The target is a protein phosphatase from Planctomycetota, possibly a single domain of the full protein.

Target sequence: MREIEPGRLWIGNSGDLQDPARWLPLNVEAVVELADSEPAAHLPRHLIHCRFPLADGGENPDWLIRIAAQTVADLIRDRIPTLVACAWGMSRSLVTVATGLALVRRSSIRQELLSLTATGPADVSPALVAQFQAVCERA

The binder is a 115-residue nanobody that starts as: QVQLQESGGGLVQAGGSLRLSCAVSGISASKLNHYWYRQAPGKQRELVAIILRSGFILYADSAKGRFTISRDNTKNTVYLQMDNLKPEDTAVYYCNARIGYAQYWGQGTQVTVSS

In silico complex, binder last:
Amino acid sequence: MREIEPGRLWIGNSGDLQDPARWLPLNVEAVVELADSEPAAHLPRHLIHCRFPLADGGENPDWLIRIAAQTVADLIRDRIPTLVACAWGMSRSLVTVATGLALVRRSSIRQELLSLTATGPADVSPALVAQFQAVCERA
Amino acid sequence: QVQLQESGGGLVQAGGSLRLSCAVSGISASKLNHYWYRQAPGKQRELVAIILRSGFILYADSAKGRFTISRDNTKNTVYLQMDNLKPEDTAVYYCNARIGYAQYWGQGTQVTVSS
């Protein structure tokens, strides 16, 4: 689990979701779960809990990409302490958070990915990046 | 034990080219994410280019269109081709490689671009 914006934004993996003791003391208020193949997390009822079952590749429906990216962007914009997680925290979470940051900052997804891939483990799918760009950036 | 060794630095005239090499030992380069950083005198270290183990490539704005990162798995080496060099590219260039949270650094190679 890594901190992206101090006190406001984290990227994690399925192990982090299964062990809330790792992040509840950080005052996380929203959890965005992106894995399509892991068991759903069972989280305290007071948390905002969103689940968008993204595949790690280019085969996701455009509408799913759009609502996942926009949800993360809205949480970032409102400064809600948010944990975004997928299976390994190395592709889907990175691309979705990069897209959310790009939407808020009016920057490019690739520029946000440059910064994010320097913060920890990364194994970003090129097809996933291309799809997020096509859906969430101007053609 | 993973080790990185940079080479290919030196003195070059503005407009010239250099190719930096980062030789990897102790692990296949194909299993690592590779990063080139640079640090000019009196400045903070800055990221120049990334090649992920998947082959996905990212460049800083200062490098776009002039620098090319590549990996040759048969030679277990990562390269930074630098074209149309400018005096502001003068820096020590560092190879960095990552697997999980583990990081490995080379000792750096000096690039000096004279006007």

The site on the target comprises a helical stretch from Arg110 to Thr119, a loop from Gly120 to Ser125, and Pro126 and Val129 in the next helix, with Arg2 on a nearby strand. Numbering is sequential along each chain and follows no antibody scheme. All structures and binding changes here are computed predictions, not experimental observations. Each round makes one binder mutation in the template, the best design so far.

## Round 1: Y59N

Tyr59 in CDR2 only grazes target Gln111 and Leu114. Y59N reduces predicted target engagement and is dropped. The mutant cannot be placed reliably on the target. Such light contacts hardly explain this, though the ring may support the nanobody's own structure.

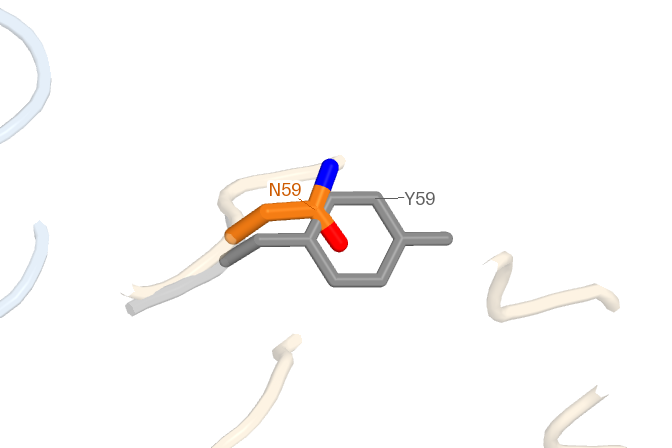
Y59N, with the old side chain gray and the new one orange; target residues, blue in close-ups, are too distant to appear here. Throughout, dashed lines are the polar contacts of just the one model drawn; the text goes by what most predictions agree on, which may be fewer bonds.

## Round 2: G100I

Gly100 in CDR3 brushes target Gly120 and Pro121. With G100I in place, the binder is predicted to underperform the template, so glycine stays. No dependable binding arrangement emerges, perhaps because a branched side chain crowds the target loop or restricts the CDR3 backbone.

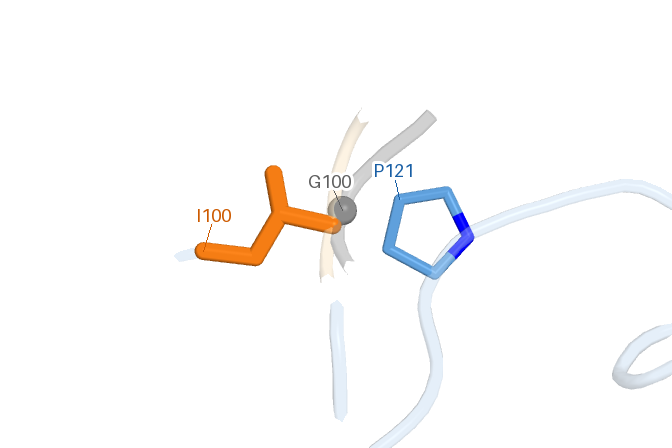
G100I beside target Pro121.

## Round 3: R98F

Arg98 in CDR3 rests against target Ala118 and hydrogen-bonds to its backbone. The modelled R98F interface is worse than the template's, and arginine is retained. The mutant's position is uncertain. A phenyl ring cannot donate that hydrogen bond, which may account for the loss.

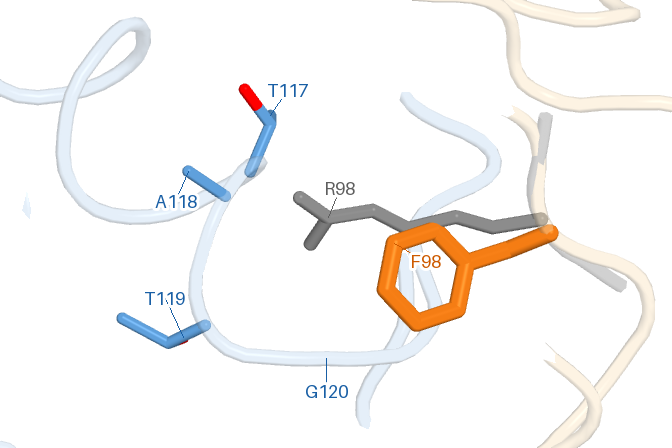
R98F laid onto the earlier design's pose, with target Thr117, Ala118, Thr119 and Gly120.

## Round 4: I99L

Ile99 in CDR3 makes no lasting contact with the target. The I99L mutant is expected to bind more avidly and becomes the template. Leu99 also stays off the target, but neighbouring Arg98 shifts its packing from target Ala118 to Gly120. Moving the side-chain branch away from the backbone may let CDR3 settle differently.

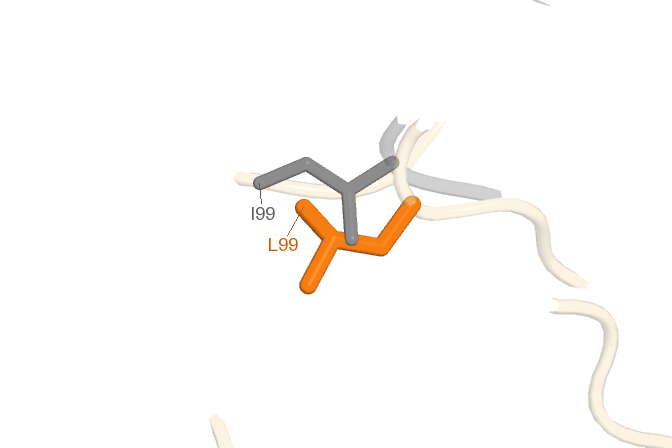
I99L, with no target residue near enough to draw.

## Round 5: L58D

Leu58 in CDR2 lies against target Arg110, Leu113 and Leu114. With L58D, the predicted grip is far worse, and the mutation is discarded. No convincing complex is found. Although aspartate could in principle pair with the arginine, burying a charge against two leucines probably costs too much.

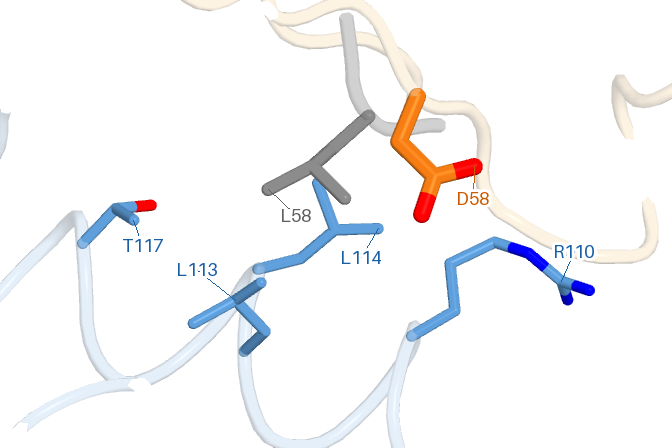
L58D with target Arg110, Leu113, Leu114 and Thr117.

## Round 6: Y101R

Tyr101 in CDR3 covers target Gly120 and Pro121. Y101R sharply reduces predicted engagement, leaving the template unchanged. The mutant has no well-defined placement. Glycine and proline offer a good surface for an aromatic ring, and a flexible, charged chain is probably a poor substitute.

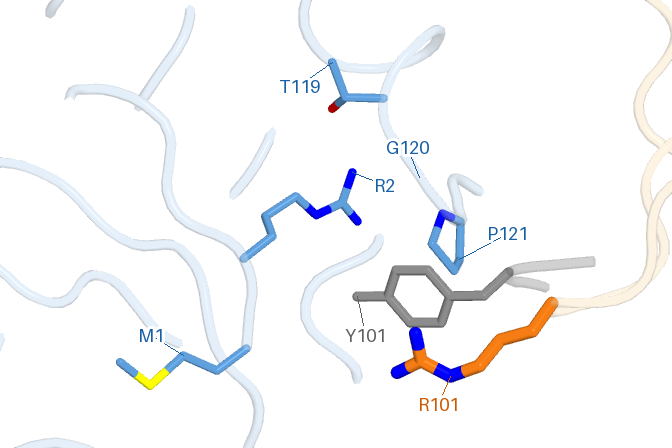
Y101R with target Met1, Arg2, Thr119, Gly120 and Pro121.

## Round 7: Y101G

This mutation removes the Tyr101 side chain that covers target Gly120 and Pro121. With Y101G in place, the binder is predicted to fall far short of the template, and tyrosine stays. Again the binding geometry is unresolved. Together with Y101R, this suggests that losing the ring matters, beyond any harm from an added charge.

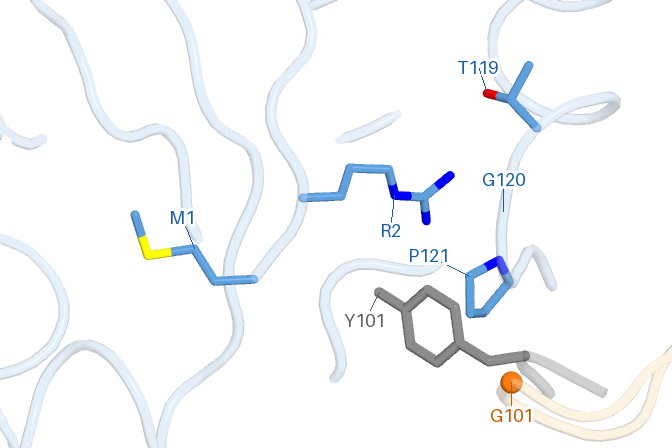
Y101G with target Met1, Arg2, Thr119, Gly120 and Pro121.

## Round 8: Y35S

Tyr35 in CDR1 presses on target Thr117 and hydrogen-bonds to its backbone. The computed Y35S interface is better than the template's, and the mutation is carried forward. Ser35 has no persistent target contact, but binder Ile50 now meets target Thr117 and Ala118. The bulky tyrosine may have obstructed packing worth more than its hydrogen bond.

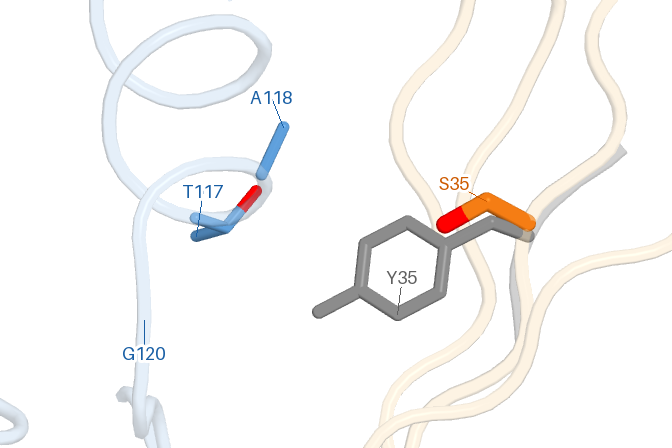
Y35S with target Thr117, Ala118 and Gly120.

## Round 9: I57P

Ile57 in CDR2 hydrogen-bonds through its own backbone to target Arg110. The I57P mutant is predicted to bind more avidly and takes over as template. Pro57 keeps the same bond and adds no contact. Its ring may hold the backbone in a shape suited to binding.

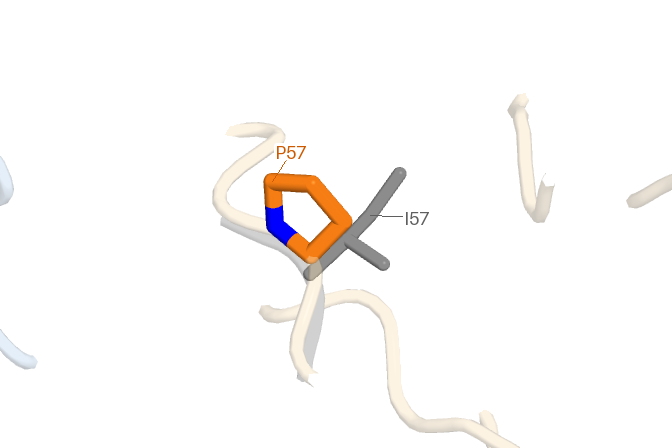
I57P, with no target residue within drawing range.

## Round 10: N33V

Asn33 in CDR1 hydrogen-bonds to the backbone of target Ala122. With N33V, the modelled grip is much weaker, so asparagine remains. Val33 only skims target Thr117 and Ala122, and binder Arg53 loses its packing against target Asp123. The likely cause is that valine has no polar side-chain group to offer the target backbone.

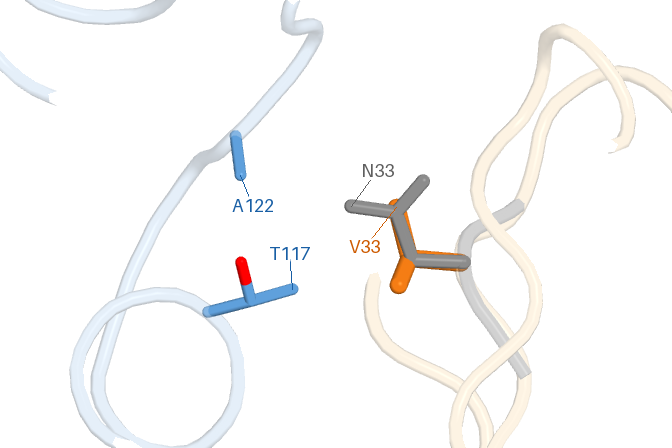
N33V with target Thr117 and Ala122.

## Round 11: L52V

Leu52 in CDR2 sits against target Thr117 and Val124. L52V leaves predicted engagement comparable to the template's and is not adopted. Val52 contacts target Asp123 instead, binder Ser54 gains hydrogen bonds to that aspartate, and binder Phe56 reaches target Val124. Binder Leu58 and Arg98 lose packing with target Arg110 and Thr119, respectively, so gains and losses may cancel.

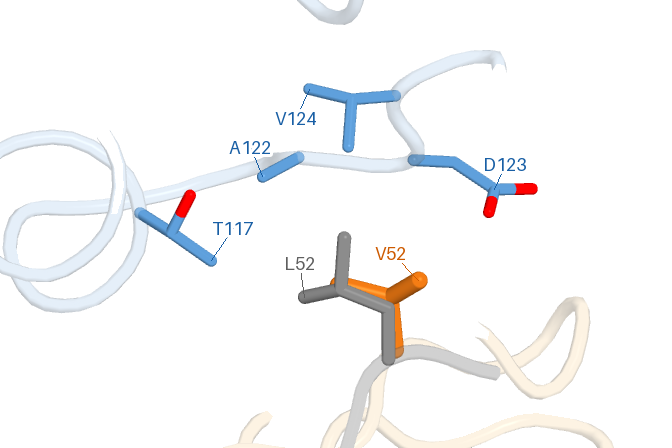
L52V with target Thr117, Ala122, Asp123 and Val124.

## Round 12: L58F

Leu58 now touches target Arg110, Leu113, Leu114 and Thr117. With L58F in place, the binder roughly matches the template in the prediction, and leucine stays. Phe58 keeps all those contacts except Thr117. Binder Phe56 gains packing with target Val124, while binder Arg53 loses it with target Asp123. Set beside L58D, this suggests that hydrophobic character matters more here than exact shape.

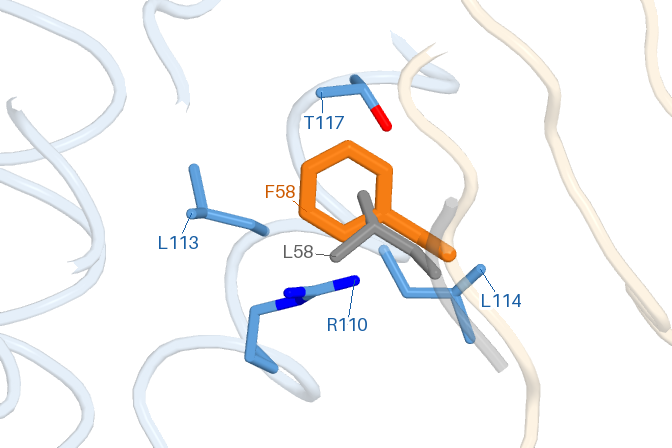
L58F with target Arg110, Leu113, Leu114 and Thr117.

## Round 13: F56L

Phe56 in CDR2 contacts target Arg110, Pro126 and Val129. The modelled F56L interface improves on the template's, and the mutation is kept. Leu56 retains only the proline contact, but binder Ser54 gains a hydrogen bond to the backbone of target Val124 and packing against Pro126. The smaller side chain may let CDR2 sit closer.

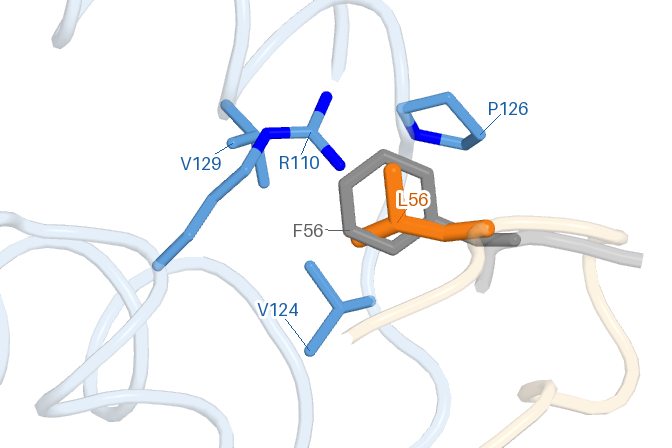
F56L with target Arg110, Val124, Pro126 and Val129.

## Round 14: Y101G

Tyr101 still covers target Gly120 and Pro121 in a template that has since acquired Y35S/F56L/I57P. Here the Y101G mutant is expected to bind less avidly and is set aside. Gly101 makes no sustained target contact. The penalty is smaller than in round 7, possibly because the rest of the interface now compensates better.

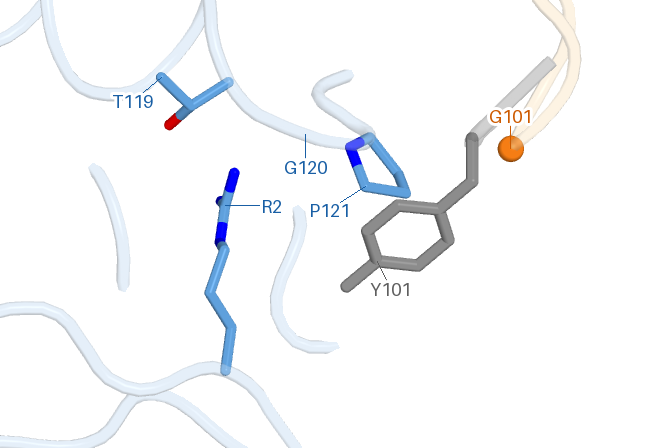
Y101G with target Arg2, Thr119, Gly120 and Pro121.

## Round 15: A29F

Ala29 in CDR1 has no stable contact with the target. With A29F, the predicted grip improves, and this mutant becomes the template. Phe29 makes no stable contact either. Binder Leu52 gains packing with target Ala122, while binder Arg53 loses its salt bridge to target Asp123 and binder Ser54 its packing with target Pro126. These changes do not clearly explain the gain.

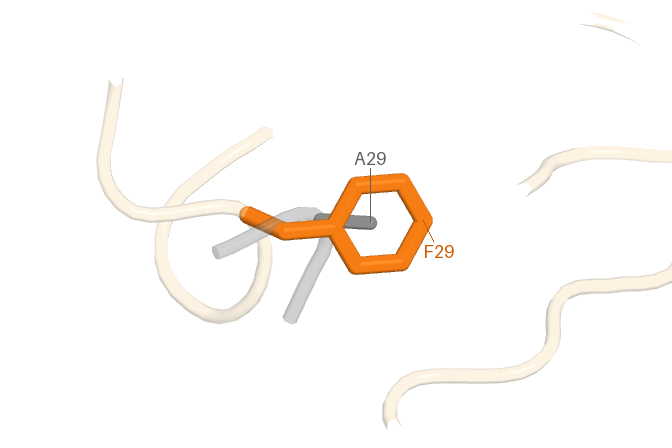
A29F, with no target residue close enough to show.

## The resulting design

The best design carries A29F/Y35S/F56L/I57P/I99L. It is predicted to bind far better than the starting nanobody, with a confidently modelled interface.

Final sequence: QVQLQESGGGLVQAGGSLRLSCAVSGISFSKLNHSWYRQAPGKQRELVAIILRSGLPLYADSAKGRFTISRDNTKNTVYLQMDNLKPEDTAVYYCNARLGYAQYWGQGTQVTVSS

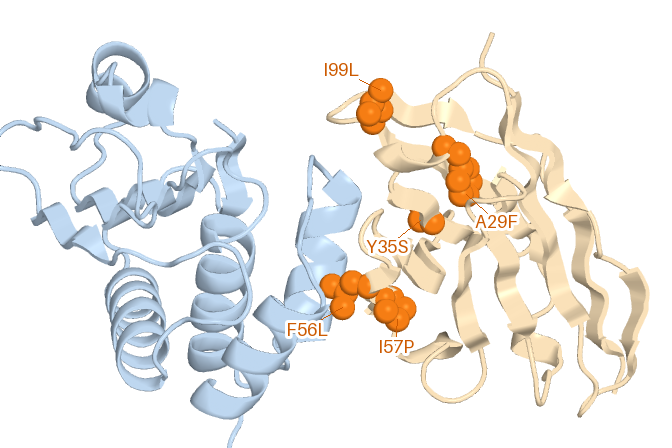
The whole final complex, with the target pale blue, the binder pale orange and side chains that differ from the start as orange spheres.

## What this target wants

Along the target helix, the predictions favor hydrophobic cover of Leu113, Leu114 and Thr117, shared among binder Leu47, Ile50, Leu52 and Leu58. Binder position 58 accepts leucine or phenylalanine, and 52 accepts leucine or valine. Along the target loop and helix end, they favor polar side chains that reach the backbone: binder Asn33 to target Ala122, Ser54 to Val124, and Arg98 to Ala118. Binder Tyr101 supplies a ring over target Gly120 and Pro121.

Elsewhere on the binder, the predictions prefer serine at 35 and leucine at 56 to the original aromatics, and proline at 57, whose backbone bonds to target Arg110. Leu99 and Phe29 appear to help indirectly. The changes they disfavor are aspartate at 58, asparagine at 59, isoleucine in place of Gly100, loss of the ring at 101, and nonpolar replacements for the hydrogen-bond donors at 33 and 98.